Client: The target is a bacterial DUF1311 domain-containing protein: MRKLLFLLLLFPIFSVRAAEPEILCPGQNTVEMRWCASKGLEESRRALKEQLPQEILEKWEQVTKDVCSVAHAPYREGTIYPQMVVGCDDRLNRVLLEEFRRLGS

The starting antibody Fv, numbered sequentially along its heavy (HC) and light (LC) chains, is: VH: QVQLVQSGAEVKKPGASVKVSCKASGYTFTNYAINWVRQATGQGLEWMGWIYPKNGLTGYAQKFQGRVTMTRNTSISTAYMELSSLRSEDTAVYYCARSLSPDEILIMGYWGQGTTVTVSS VL: QSVLTQPPSVSAAPGQKVTISCSGSSSNIGDFFVSWYQQLPGTAPKLLIYDNNKRPSGIPDRFSGSKSGTSATLGITGLQTGDEADYYCGTEDGLAIPIWVFGGGTKLTVL

Modelled complex:
């Protein structure tokens, strides 16, 4: 009785993370497309953090956001605009990452 | 008629968790995101996150990342928000809100009545 | 700490006009549509304006919204005592996963 109670108290509850959704990117509707684009950007940003000092990364991200906003300005009044800018940022990050990988191979 | 009915008031001790429910009716539950917003007494609105019920996708405010979990049960048209490691600062009214349209998931067109959560030692 | 700045309070007499400002940045109001919410005392918020200047069904045209640069404005004409409420602006902020932010709120008093 006492040993069983101590075992229950010593077993931390491992969080089972609900909702790790498995969707096929780039998605089939606006919600899924935005989510997929955001996950792509998270990936490329994480990889850039490994290559660049924080100060340089911040300048890069500000410039790429500005460039991508200009490039997609005709769509600014549409619901697709956010994922277009996010996708543009992600593509530019991946181009930059390719320069580092060529040098490191 | 779109309607969101939330679970009743909760009193919790610091360190506990709370799970608030939001039962939806009058529309196709899976097609519209549910946002969660809280408001402490005499304070402004604070956005916590969204869930897309069709497949369970979520987005959380950075402040709550790691403490909040949003889920749903599509068979009973119900969304849930769970906040863990509660502190006195988490004392607030918690609202669920349905998106105005399927595509604009962050425009909160329809609101639940609110659920008071009190965290006291 | 709201990233969107609103005046804490405004007041005007019945029948008059009032404006409520919302100041943000290029990462939020600059890039995204603005919405406005009305919260009457003791009630849940209500959507008042979306997509900068659109009114949901049932919102009278004396409520108006506009956006210029990194700022947004809610206009209310023909003020009524029933307009006495808290008013919140809101928009998306940042690029990755869709994230919302509210302004700090403005208490409108009708005197």

Consultant: All structures and binding outcomes here are computed predictions, not measurements.

Client: HC N55, in CDR-H2, rests against target I23 and hydrogen-bonds to target E32. Does HC N55K help or hurt?

Consultant: It helps predicted binding, so this candidate becomes the running best. The lysine lies against target E32 and forms a salt bridge. Pairing opposite charges probably offers more than the neutral amide's hydrogen bond.

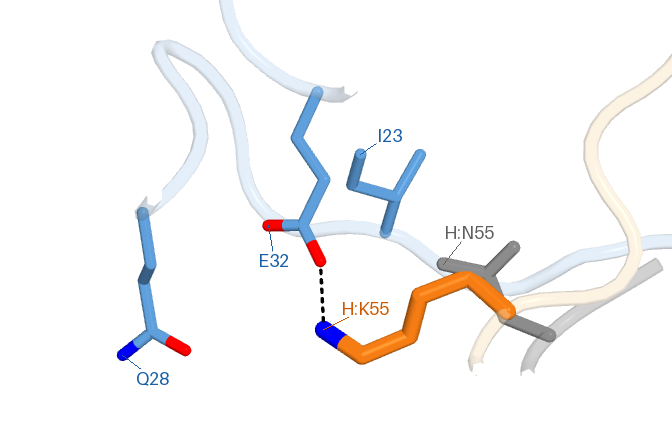
HC N55K near target I23, Q28 and E32, with the old side chain gray, the new one orange and target residues blue. Here and below, any dashes link polar atoms that lie close in one sampled model; the description keeps to bonds found in a majority of the models.

Client: HC E104, in CDR-H3, leans on target T79. How does HC E104L look for binding?

Consultant: Poor; predicted binding deteriorates. Leucine only grazes T79, and neighboring HC D103 loses its hold on target T30 and T79. This stretch of loop may need polar side chains.

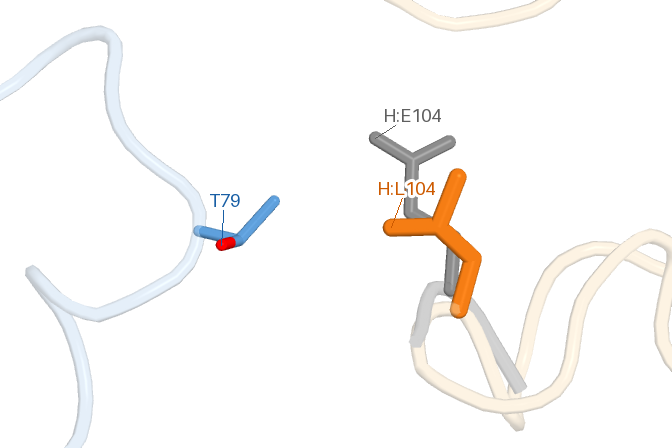
HC E104L beside target T79.

Client: HC D103 hydrogen-bonds to target T30 and contacts T79. True or false: HC D103L would outperform the running best.

Consultant: False, it is expected to underperform. Leucine just brushes target T30 and V31. Its side chain cannot hydrogen-bond, which may explain the loss.

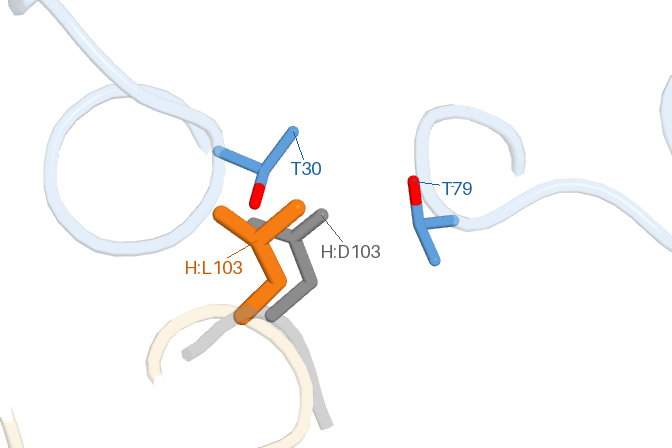
HC D103L with target T30 and T79.

Client: HC G56, in CDR-H2, scarcely reaches target P21. I'm tempted to drop HC G56M from the panel. Would that mean missing a better binder?

Consultant: No, predicted binding is about the same, so glycine stays. Methionine reaches target A19 and E20, and HC R72 gains a salt bridge to target E22. HC D103 loses its contacts, however, perhaps cancelling those gains.

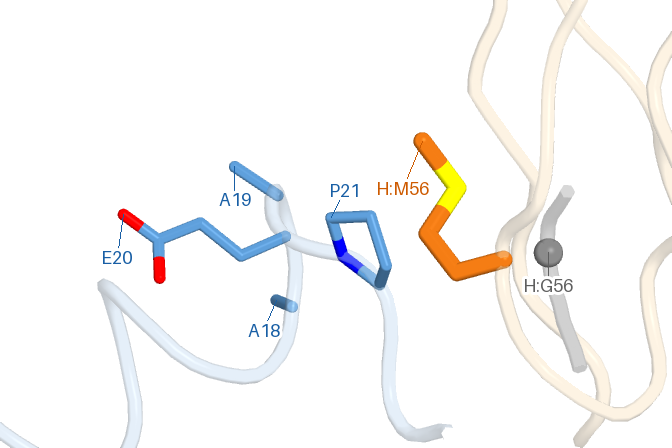
HC G56M alongside target A18, A19, E20 and P21.

Client: LC D31, in CDR-L1, forms salt bridges with target K65 and R76. Would LC D31S make the binder better?

Consultant: Probably not; the prediction looks worse. Serine only skims target K65, S69, R76 and Y81. This basic patch apparently wants a negative charge, which a hydroxyl cannot supply.

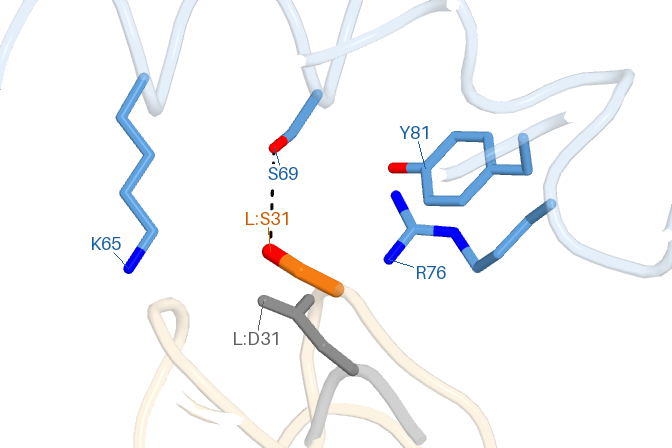
LC D31S among target K65, S69, R76 and Y81.

Client: LC I97, in CDR-L3, contacts target W35 and S38, with a backbone hydrogen bond to S38. Any binding penalty from LC I97P?

Consultant: None; it's a predicted bonus, and the edit joins the running best. The binder shifts, setting proline against target V86, while HC W50 and the HC T58 backbone engage target W35. Proline's rigid ring may shape the loop for this arrangement.

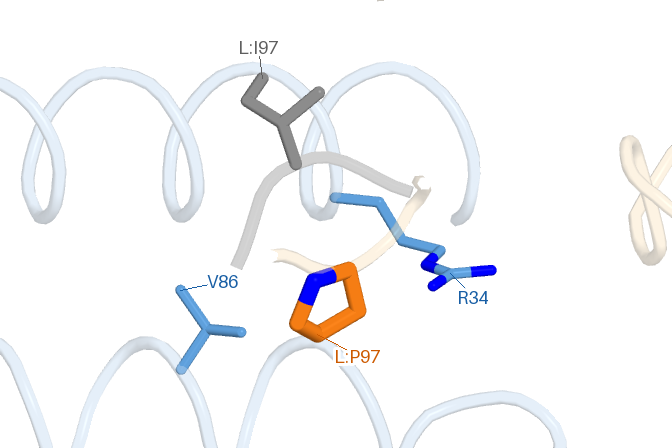
LC I97P near target R34 and V86, with the old binder overlaid on the new pose.

Client: LC F32, in CDR-L1, sits against target K65 and P82. Does LC F32D help or hurt?

Consultant: It hurts, the model predicts. Aspartate finds no lasting contact, the binder moves, and LC D31 loses target K65 and Y81. The aromatic ring likely supplies packing that also positions its neighbor.

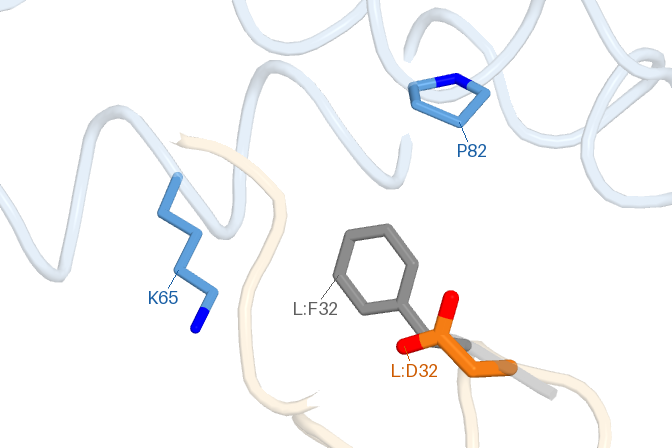
LC F32D with target K65 and P82.

Client: Next door, LC F33 rests on target E77. How does LC F33A look for binding?

Consultant: Unremarkable, with predicted binding unchanged and the running best retained. Alanine makes no consistent contact, suggesting that the ring's contact with E77 is worth little.

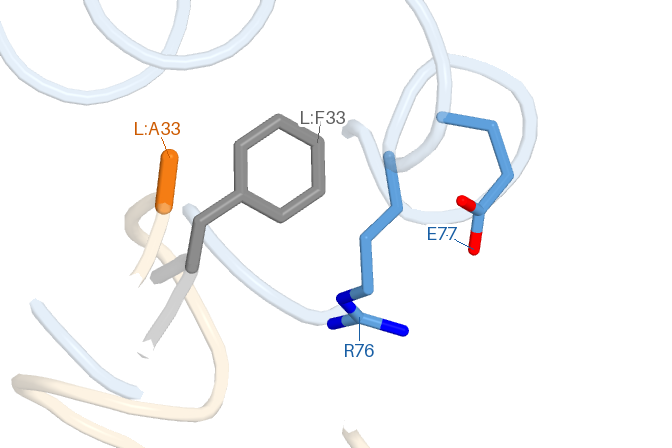
LC F33A near target R76 and E77.

Client: True or false: replacing that same ring on target E77 through LC F33L would beat the running best.

Consultant: False, the two are predicted to tie, so phenylalanine stays. Leucine hardly meets E77, again suggesting a tolerant position.

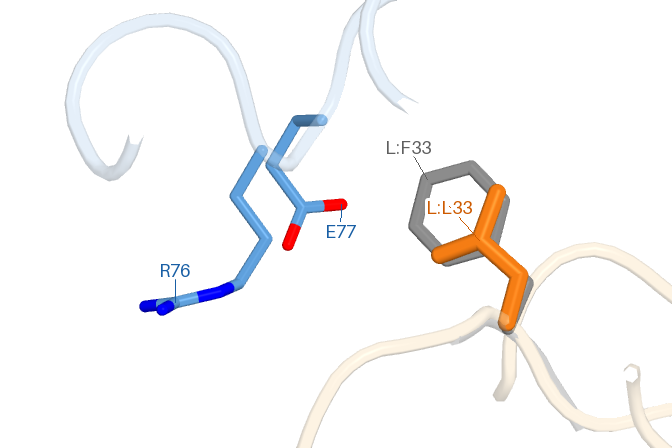
LC F33L near target R76 and E77.

Client: HC A33, in CDR-H1, has no stable contact with the target. If I drop HC A33N, do I miss a better binder?

Consultant: Yes, keep it; it is predicted to bind better and becomes the running best. Asparagine reaches target V31, as does HC W50, while HC I105 gains target R34. The longer side chain plausibly fills a gap beside V31.

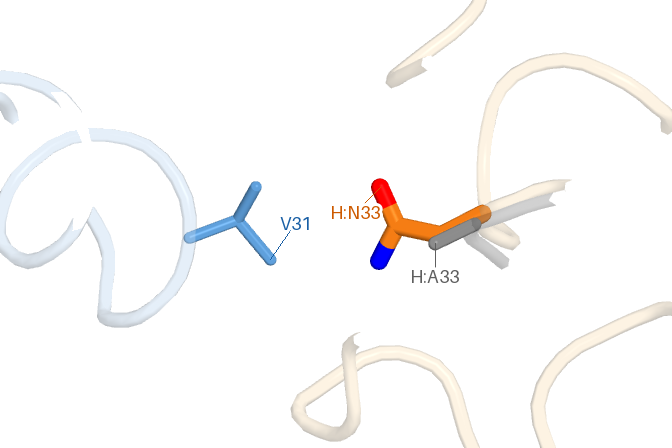
HC A33N beside target V31.

Client: LC L95, in CDR-L3, touches target K65, and its backbone hydrogen-bonds to target R45. Would LC L95F make the binder better?

Consultant: Probably not; modelled binding looks worse. The ring contacts target K65, Y81, P82 and V85, but the R45 bond disappears. HC N33 and HC W50 also lose target V31, and HC T58 its bond to target W35. Bulk here may unseat the heavy chain.

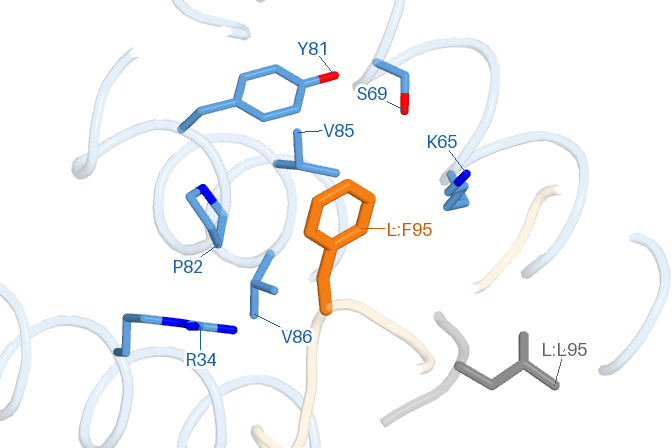
LC L95F among target R34, K65, S69, Y81, P82, V85 and V86, with the old binder overlaid on the new pose.

Client: HC G109, in CDR-H3, makes no regular target contact. Any binding penalty from HC G109A?

Consultant: None predicted, and no bonus either, so glycine stays. Alanine also stays clear of the target, probably leaving its methyl group with little to contribute.

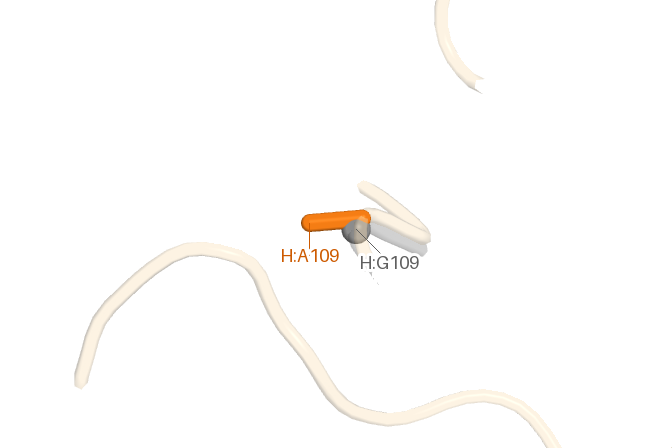
HC G109A, with no target residue close enough to draw.

Client: LC E92, in CDR-L3, forms a salt bridge with target R34. Does LC E92R help or hurt?

Consultant: It hurts predicted binding badly. The candidate cannot be placed reliably on the target, so its contacts are unknown. Repulsion between the new arginine and R34 is a likely cause.

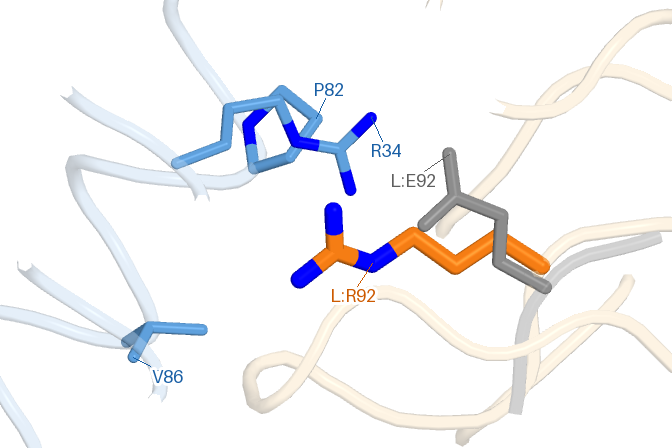
LC E92R overlaid on the earlier design's pose, near target R34, P82 and V86.

Client: Back to LC L95, with its contact to target K65 and backbone bond to R45. How does LC L95Y look?

Consultant: Very poor; predicted binding deteriorates sharply. Tyrosine meets target K65, Y81, P82, V85 and V86, but the binder shifts. As with phenylalanine, the backbone bonds to target R45 and W35 vanish, suggesting that an aromatic ring fits only at the wider interface's expense.

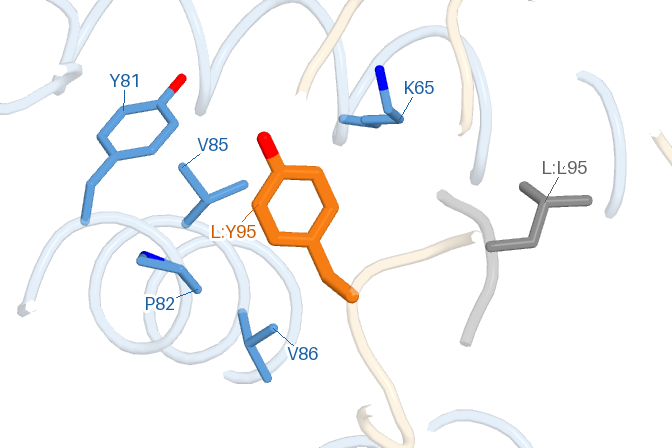
LC L95Y among target K65, Y81, P82, V85 and V86, with the old binder overlaid on the new pose.

Client: LC P98, in CDR-L3, lies against target R34. True or false: LC P98Y would outperform the running best.

Consultant: False, it is predicted to fall far short. Tyrosine keeps R34 and adds target S38 and P82, so the contacts don't explain the drop. The loop may depend on proline's compact, constrained shape.

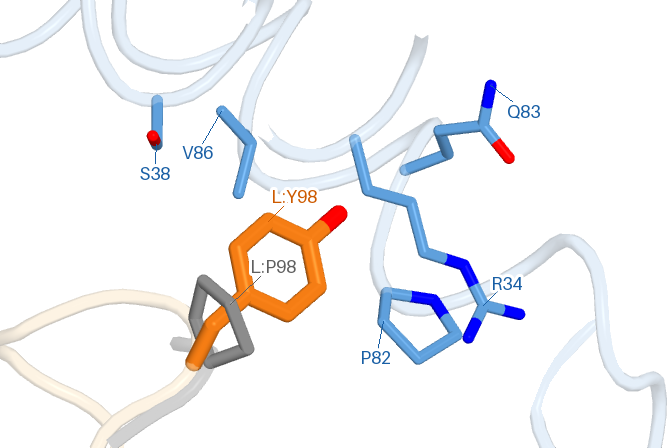
LC P98Y with target R34, S38, P82, Q83 and V86.

Client: LC P98F replaces that same proline on target R34. Would dropping it mean missing a better binder?

Consultant: No, drop it; predicted binding declines. Phenylalanine contacts target R34, S38, P82, Q83 and V86, but R34 loses its salt bridge with LC E92 and its contact with HC I105. Again, a large ring seems a poor substitute for proline's shape.

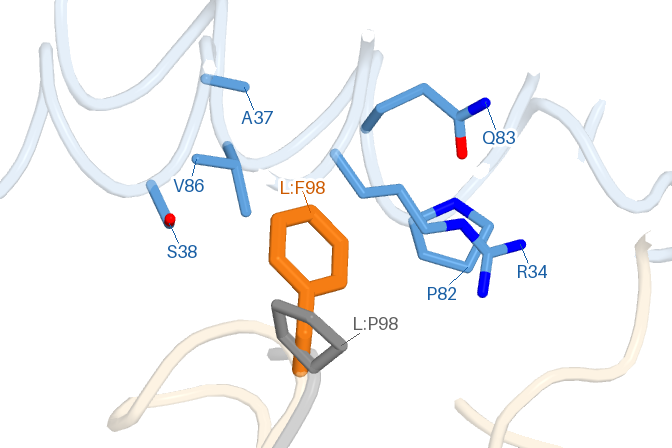
LC P98F with target R34, A37, S38, P82, Q83 and V86.

Client: In the running best, HC D103 only brushes target T30 and V31. Would HC D103N make the binder better?

Consultant: Probably not; computed binding looks unchanged, so aspartate stays. Asparagine just grazes T30. Given leucine's result, polarity may matter more than charge here, though that comparison involves an earlier design.

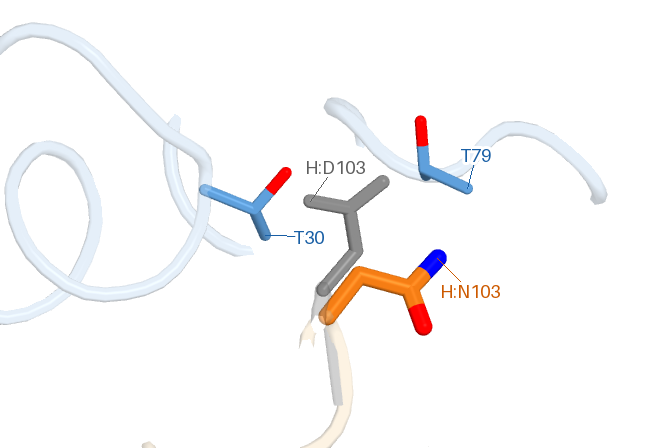
HC D103N near target T30 and T79.

Client: Which design is best overall?

Consultant: The one combining HC A33N, HC N55K and LC I97P. It is predicted to bind far better than the start, with moderate confidence in the modelled interface. Its sequence is: VH: QVQLVQSGAEVKKPGASVKVSCKASGYTFTNYNINWVRQATGQGLEWMGWIYPKKGLTGYAQKFQGRVTMTRNTSISTAYMELSSLRSEDTAVYYCARSLSPDEILIMGYWGQGTTVTVSS VL: QSVLTQPPSVSAAPGQKVTISCSGSSSNIGDFFVSWYQQLPGTAPKLLIYDNNKRPSGIPDRFSGSKSGTSATLGITGLQTGDEADYYCGTEDGLAPPIWVFGGGTKLTVL

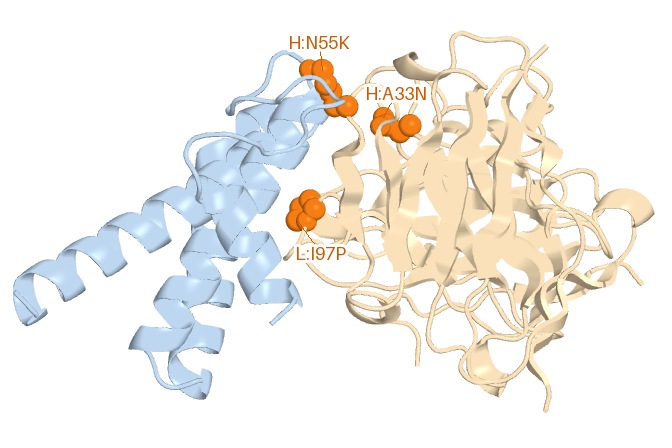
The whole final complex, with the target pale blue, the binder pale orange and side chains that differ from the start as orange spheres.

Client: What does this target want from a binder?

Consultant: The predictions favor matched charges: lysine at HC 55 for target E32, and acidic side chains at LC 31 for target K65 and R76 and at LC 92 for target R34. They also favor close packing, with HC N33 joining HC W50, HC Y52 and HC I105 around target V31, and aromatic LC F32 on target P82. In CDR-L3, they prefer leucine at LC 95 and prolines at LC 97 and LC 98.

They argue against removing or reversing those light-chain negative charges, putting aspartate at LC 32, or replacing polar HC 103 or HC 104 with leucine. LC 33, HC 56 and HC 109 tolerate the edits tried without benefit. Aromatic rings at LC 95 and LC 98 are best avoided: they touch more of the target, yet predicted binding falls.